# Shaping a minibinder against RelA

A glycine sits beside a phenylalanine on a helix of the target, its lack of a side chain leaving room among bulky neighbours. The target is the bifunctional (p)ppGpp synthase/hydrolase RelA from Nitrososphaeria, possibly just one domain of it. A 73-residue minibinder meets this surface with an opening loop and two helices.

Target sequence: MYKDNDNKNNFIKTGFPKLLKPFEKSMHEVEKISKAFGLALRIHSNMTRKYQYDKVEPQINHSLRVALIVNEEMNVDDADLVCSALLHDISIKQEISKETKEYIKNELGEKTLNIVSFFNKYSNQEHSNTKNEEQKIERQFSRIKQSDSSVKNIILAERLDELRSLKYSRRKDKITRIKEETQKYFIPLAETTNEKILLKLVIALYELK

Starting binder: GPNTPPGQLSPEEQAHFLHLIAIAIEIIRKAMVELAREDAKAKAAGLSPEERERILRKIWRKALDEAAEEFAQ

The two are predicted to dock like this:
């Protein structure tokens, strides 16, 4: 029933080759990123997310956009960061299995495994029974501030995609909270991490009503 | 409603994209073997490092273009 030329297929078909292009001179890096994308696609297969206008989309689209932000918009030409960005949300529903950790280590490398593991612990901390949301984000940011620039770049790219996803959303309380969090925590982080993402965050904040 | 909830990849769509990724990886792997073979051949023929690099770059470009064509299907 679903027609050829479905718009869901169009983003993956255009975005994945676009992600590979900067790495095309390195066979190893092209293979590594392709394996990371395949893993992300397998894990996120029936997961969804809201995007602009509160429209529902496949979770994999978010993973691909975050990787594209890191590589193209932040100009971070690091295949391990691209792989890590593709895989940053694979523990959103459950802890990463031993089999998946071993695959990441063996096929994508120790750096990718370490970064992905940071996000595993980051997601698990959101189940804490702390008193309020402000205390949760302050604790999370204390941990983020101690991390290296690789983790910070992905955190900032993720936030940029979050702001963009809320464009034209009816969830006004969420928009207000996310804008306030971004201004208080993410803008200062960007100022010491990456000038290009800082500018993009400021523009996204201005465009988000 | 439909067999797949709105916004979710159908099992058929997921299988299709995983298949395309697998094809791209295989094309890359085959190219690595070809590159090693052709470099050894060019070296035995006495080609300069610059001439060898030019030959290998063409083989790799061809593999990238082939993978892109398959993925577009």
């Amino acid at each position: 029933m679903y027609k050829d030329n479905d718009n869901k297929n169009n983003f993956i078909k255009t975005g994945f080759p676009k992600l590979l292009k900067p790495f095309e001179k390195s066979m190893h890096e092209v293979e590594k990123i392709s394996k990371a994308f395949g893993l992300a696609l397998r894990i996120h297969s029936n997961m969804t997310r809201k995007y602009q206008y509160d429209k529902v989309e496949p979770q994999i689209n978010h993973s691909l956009r975050v990787a594209l932000i890191v590589n193209e918009e932040m100009n971070v030409d690091d295949a391990d960061l691209v792989c890590s960005a593709l895989l940053h949300d694979i523990s959103i529903k459950q802890e990463i299995s031993k089999e998946t950790k071993e695959y990441i280590k063996n096929e994508l490398g120790e750096k990718t495994l370490n970064i992905v593991s940071f996000f595993n612990k980051y997601s698990n901390q959101e189940h804490s029974n702390t008193k309020n949301e402000e205390q949760k984000i302050e604790r999370q940011f204390s941990r983020i501030k101690q991390s290296d620039s690789s983790v910070k770049n992905i955190i900032l790219a993720e936030r940029l995609d979050e702001l963009r996803s809320l464009k034209y959303s009816r969830r006004k309380d969420k928009i207000t909270r996310i804008k306030e969090e971004t201004q208080k925590y993410f803008i200062p982080l960007a100022e010491t991490t990456n000038e290009k993402i800082l500018l993009k965050l400021v523009i996204a904040l201005y465009e988000l009503k | 409603g439909p067999n797949t909830p709105p916004g979710q990849l159908s099992p058929e769509e997921q299988a299709h994209f995983l298949h395309l990724i697998a094809i791209a990886i295989e094309i890359i792997r085959k190219a690595m073997v070809e590159l090693a073979r052709e470099d050894a051949k060019a070296k035995a023929a006495g080609l300069s490092p610059e001439e060898r690099e030019r030959i290998l770059r063409k083989i790799w470009r061809k593999a990238l273009d082939e993978a892109a064509e398959e993925f577009a299907q």

All structures and binding outcomes here are computed, and no experiment backs them. Each variant is made from the template, the best design so far, and compared with it. Changes always refer to binder residues.

## 1. I21->L

Which better describes the I21->L variant: a stronger binder than the template, or a weaker one?

Prediction: Neither; it binds about equally.

On binder helix 1, I21 lies against target F37 and G38. Leucine keeps F37 and trades G38 for target F16, apparently an even exchange between hydrophobic side chains of equal size. The template keeps I21.

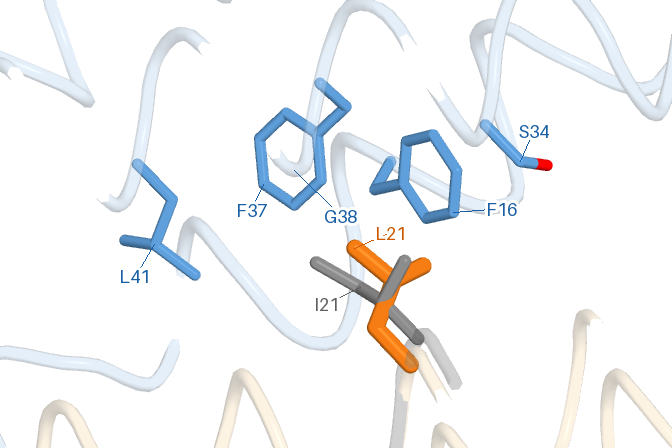
I21->L near target F16, F37 and G38, with the old side chain gray, the new one orange and target residues blue. The close-ups each come from a single predicted structure, whose polar contacts are dashed; the description keeps to bonds found in a majority of the models.

## 2. Q8->M/I25->Y

How does the Q8->M/I25->Y variant stack up against the template on binding?

Prediction: Behind it.

Binder loop residue Q8 hydrogen-bonds to the backbone of target N46, while I25 on helix 1 rests against target S34 and K35. Methionine lacks glutamine's amide and tyrosine needs more room, but the variant has no reliable modelled position, and neither change can be singled out.

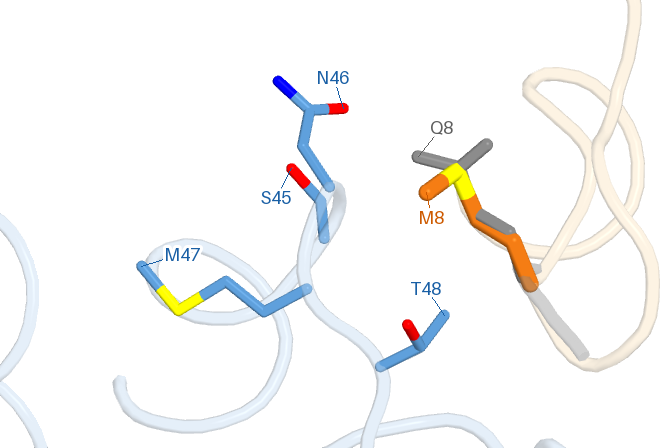
Q8->M beside target S45, N46 and T48.

## 3. Q73->W

Is the interaction with the target likely to be reinforced by Q73->W?

Prediction: No, likely undermined.

The binder's terminal Q73 hydrogen-bonds to target K13 through its backbone, which tryptophan could also do. The variant's placement is uncertain, and the contacts do not explain the decline.

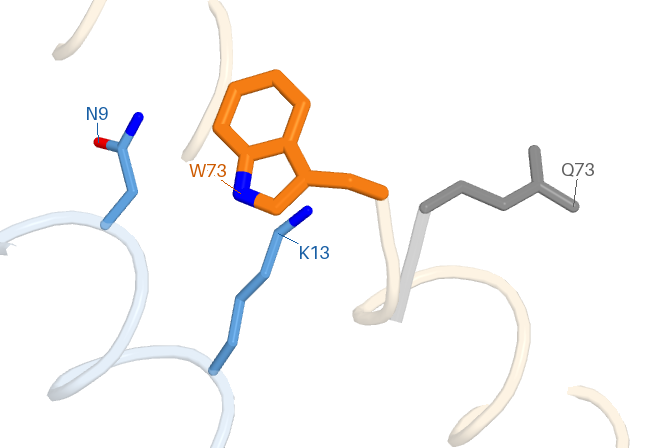
Q73->W near target N9 and K13.

## 4. G7->K/E13->Q

Does the G7->K/E13->Q variant bind the target more tightly than the template?

Prediction: No; binding is weaker.

Binder loop residue G7 grazes target T48 and V56 through P58, and E13 on helix 1 forms a salt bridge with target K8. The changes reduce loop flexibility and make the binder more positive. Either could matter, and no dependable arrangement emerges to separate them.

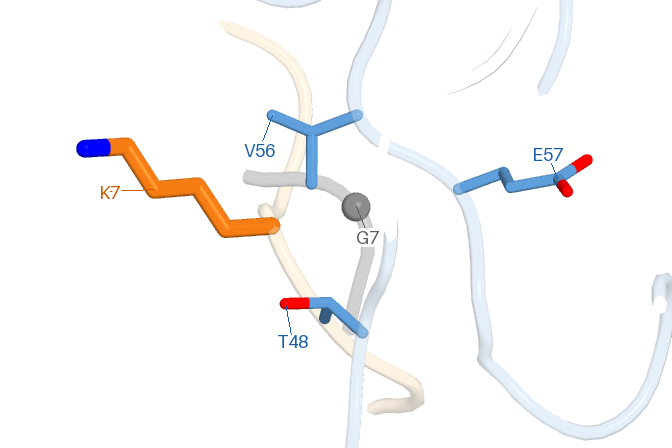
G7->K near target T48, V56 and E57.

## 5. I21->V/V33->P

Assuming the I21->V/V33->P variant were built, would it beat the template at binding?

Prediction: Probably not; it would fall short.

Binder I21 touches target F37 and G38, whereas V33 makes no lasting target contact. The new contacts are uncertain. Proline lacks the backbone NH that a helix relies on, so disruption of helix 1 is plausible, though this pair alone cannot establish it.

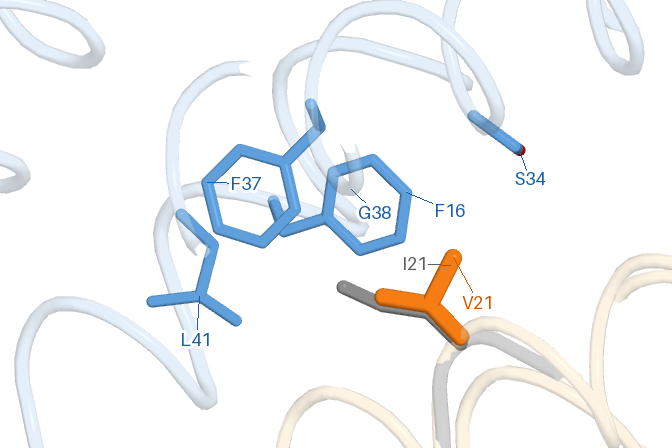
I21->V near target F16, F37 and G38.

## 6. A72->S

Is the A72->S variant a stronger binder than the template, or a weaker one?

Prediction: Neither; the two are about equivalent.

At the end of binder helix 2, alanine and serine both merely brush target K13. The added hydroxyl finds no evident partner, and A72 stays.

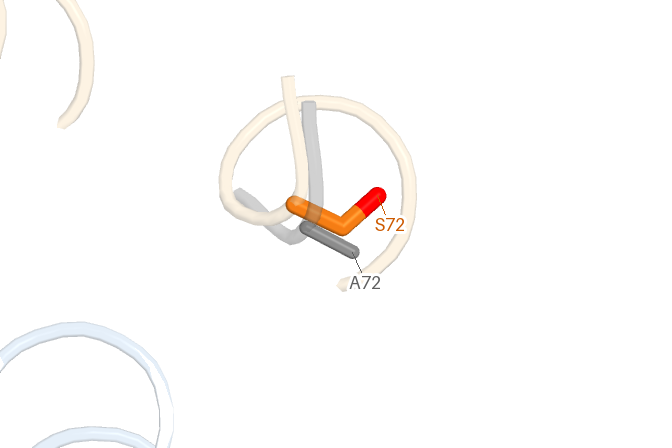
A72->S, with no target residue close enough to draw.

## 7. F71->I

How does the F71->I variant compare with the template on binding?

Prediction: It falls behind.

F71 on binder helix 2 nestles among target I12, K13, F16 and P17. Isoleucine is also hydrophobic, but probably cannot cover this patch as a broad, flat ring does. That remains an inference, since the variant cannot be placed with confidence.

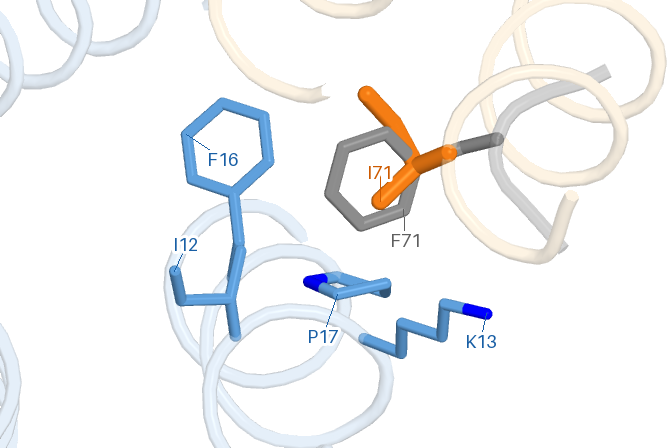
F71->I among target I12, K13, F16 and P17.

## 8. L64->A

Is L64->A likely to reinforce the interaction?

Prediction: No, it likely weakens it.

L64 on binder helix 2 leans on target E24. Alanine removes most of the side chain, which may leave a gap at the interface or between the binder's helices. No trustworthy model of the complex is available to tell.

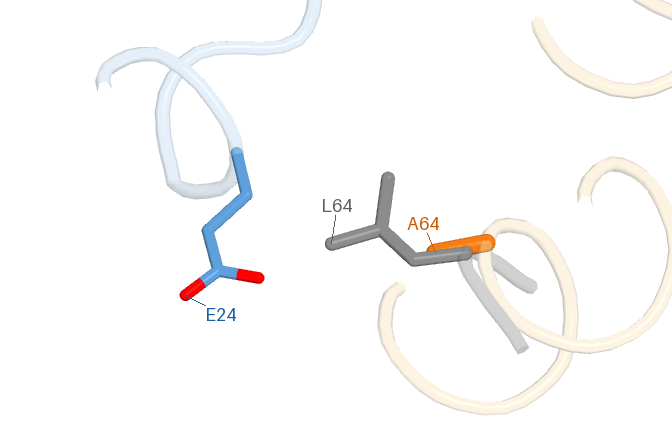
L64->A beside target E24.

## 9. I25->P

Does the I25->P variant hold the target more tightly than the template?

Prediction: No; binding is far weaker.

Binder I25 meets target S34 and K35 from the middle of helix 1. Proline probably both removes that packing and distorts a helix carrying much of the interface. The variant finds no convincing position on the target.

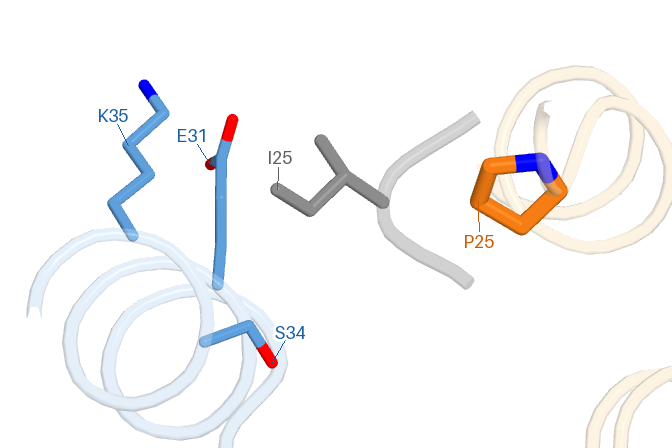
I25->P, overlaid on the template's pose, near target E31, S34 and K35.

## 10. L18->R

If built, would the L18->R variant beat the template at binding?

Prediction: Probably not; they would be even.

L18 on binder helix 1 contacts target G38, L41 and R42; arginine retains only R42. Binder I21 also loses target G38, but binder L9 gains target K8 and I12, and binder E13 hydrogen-bonds to target N9. Gains may offset losses, and L18 stays.

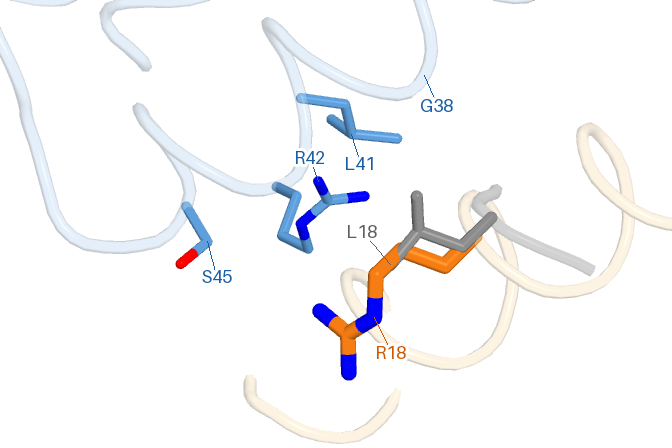
L18->R near target G38, L41 and R42.

## 11. P2->Y

Which describes the P2->Y variant: stronger than the template, or weaker?

Prediction: Neither; it binds much the same.

Near the start of the binder's loop, neither proline nor tyrosine touches the target consistently. An aromatic ring seems to add little without a surface to meet. The starting design remains the template.

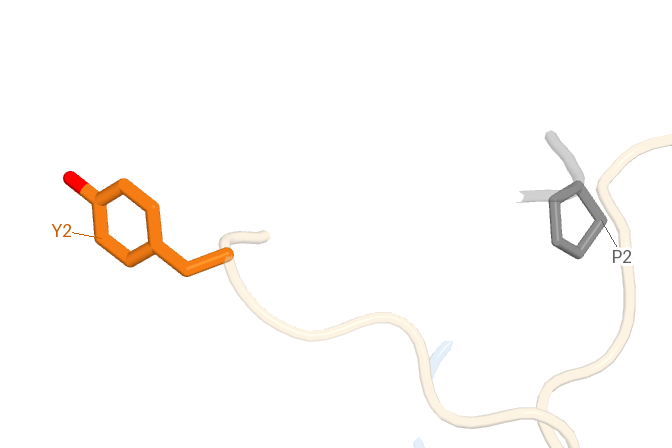
P2->Y, with the old binder overlaid on the new pose and no target residue close enough to draw.

## 12. I21->V

How does the I21->V variant stack up against the template on binding?

Prediction: Ahead of it.

The smaller valine on helix 1 keeps target F37 and loses G38. Binder L9 gains target I12, while binder L18 loses target G38 and binder Q8 loses its hydrogen bond to target N46. These contacts do not readily explain the gain, though a shorter side chain may let the helix settle better.

The result also points to proline as the problem in variant 5. V21 enters the template.

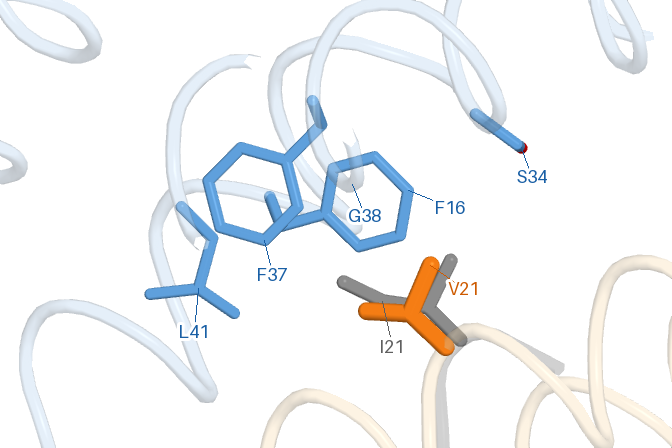
I21->V among target F16, F37, G38 and L41.

## 13. W60->R

Is the interaction with the target likely to be reinforced by W60->R?

Prediction: Yes, likely reinforced by a large margin.

W60 on binder helix 2 hydrogen-bonds to the backbone of target E24 and touches M27 and V30. Arginine keeps that bond and M27, exchanging V30 for target K25. Binder I28 and L64 now also reach target M27, and binder H16 meets target Y2.

A slender, flexible side chain may let its neighbours close around the methionine while its charged tip suits the polar surroundings. R60 is carried forward.

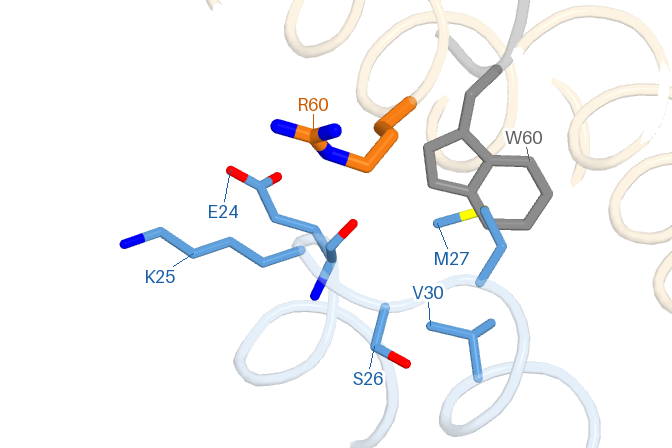
W60->R near target E24, K25, M27 and V30.

## 14. E13->D

Does the E13->D variant bind more tightly than the template?

Prediction: No, binding is essentially unchanged.

In this template, E13 on helix 1 touches target Y2, hydrogen-bonds to N5 and N9, and forms a salt bridge with K8. Aspartate, one carbon shorter, only skims N9, and binder H16 loses target Y2. These contacts seem to contribute little, perhaps because water competes for the polar groups. E13 stays.

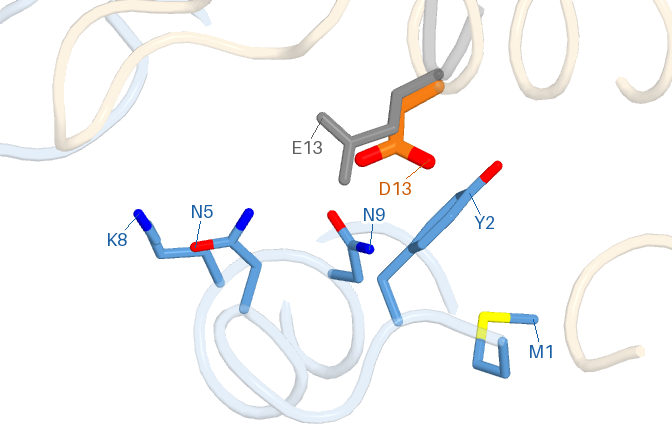
E13->D near target Y2, N5, K8 and N9.

## 15. Q8->G/A67->I

Assuming the Q8->G/A67->I variant were built, would it outdo the template at binding?

Prediction: Most likely, yes.

On binder helix 2, A67 has no consistent partner, whereas isoleucine reaches target L20, a natural hydrophobic match. In the loop, glycine gives up Q8's backbone hydrogen bond to target K8 and only grazes N46, T48 and P58. Binder P5 gains target N46, while binder E13 loses its bond to target N9 and binder H16 loses target Y2.

The new packing or a freer loop could account for the gain, but neither change is tested alone. Both join the template.

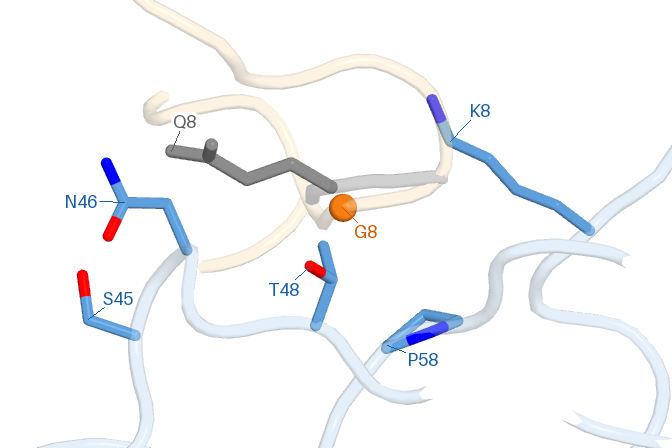
Q8->G near target K8, N46, T48 and P58.

## 16. F17->I/L64->Y

Is the F17->I/L64->Y variant a stronger binder than the template, or a weaker one?

Prediction: A weaker one.

On binder helix 1, isoleucine keeps F17's contacts with target I12 and L41 but loses K13. On helix 2, tyrosine keeps L64's contacts with target L20 and K21, loses E24 and V30, and meets P17, hydrogen-bonding to its backbone.

Binder Q14 trades its bond to target R42 for contact with L41, and binder V21 and A68 lose the contacts they have in this template with target G38 and P17, respectively. The new bond apparently fails to repay the lost packing, though either change could be responsible. Neither is kept.

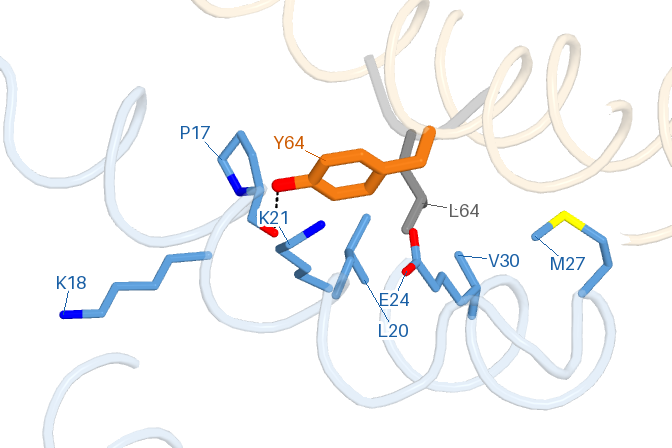
L64->Y among target P17, L20, K21, E24 and V30.

## 17. Q14->L/I28->V

How does the Q14->L/I28->V variant measure up to the template on binding?

Prediction: Roughly level.

Both changes lie on binder helix 1. Leucine loses Q14's hydrogen bonds to target S45 and the R42 backbone but rests against L41 and S45, perhaps a fair trade. Valine preserves I28's contacts with target M27, V30 and E31. The template stands.

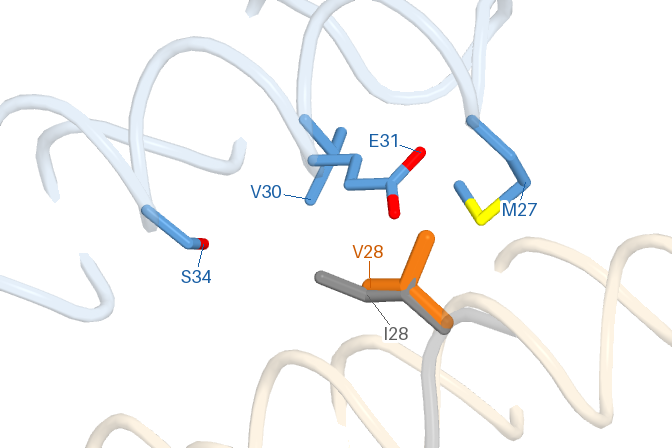
I28->V beside target M27, V30 and E31.

## What this target wants from a binder

The best design is variant 15, which carries Q8->G/I21->V/W60->R/A67->I. It has a confidently modelled interface and is predicted to bind far better than the start.

Final binder: GPNTPPGGLSPEEQAHFLHLVAIAIEIIRKAMVELAREDAKAKAAGLSPEERERILRKIRRKALDEIAEEFAQ

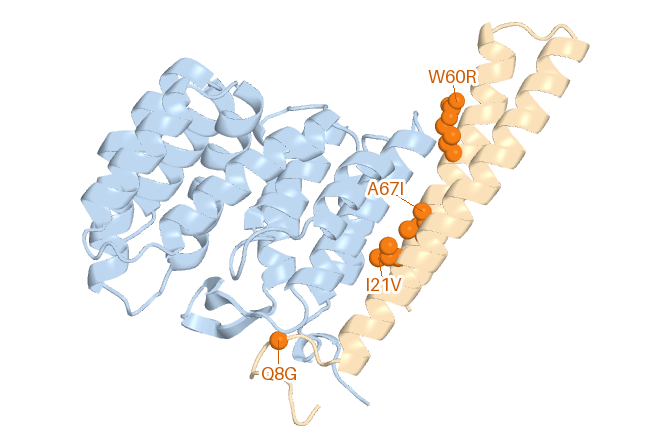
The final complex, with the target pale blue, the binder pale orange and side chains that differ from the start as orange spheres.

The predictions favor a largely hydrophobic face with carefully sized side chains. On binder helix 1, valine suits position 21, opposite target F37 and G38, better than isoleucine or leucine. Binder F17 and I25 flank it, though their ideal side chains remain unsettled, and binder I28, M32 and L35 gather around target M27.

On helix 2, the predictions strongly favor arginine over tryptophan at 60, beside target K25 and M27. They also favor leucine over alanine at 64 and an aromatic ring at 71, against target F16 and P17. Isoleucine at 67, reaching target L20, is favored together with glycine at 8.

Binder positions 2, 14, 18, 28 and 72 tolerate the changes tried, and 13 accepts aspartate. The predictions argue against proline within helix 1, tryptophan at the C-terminus, and trimming the side chains at 64 or 71.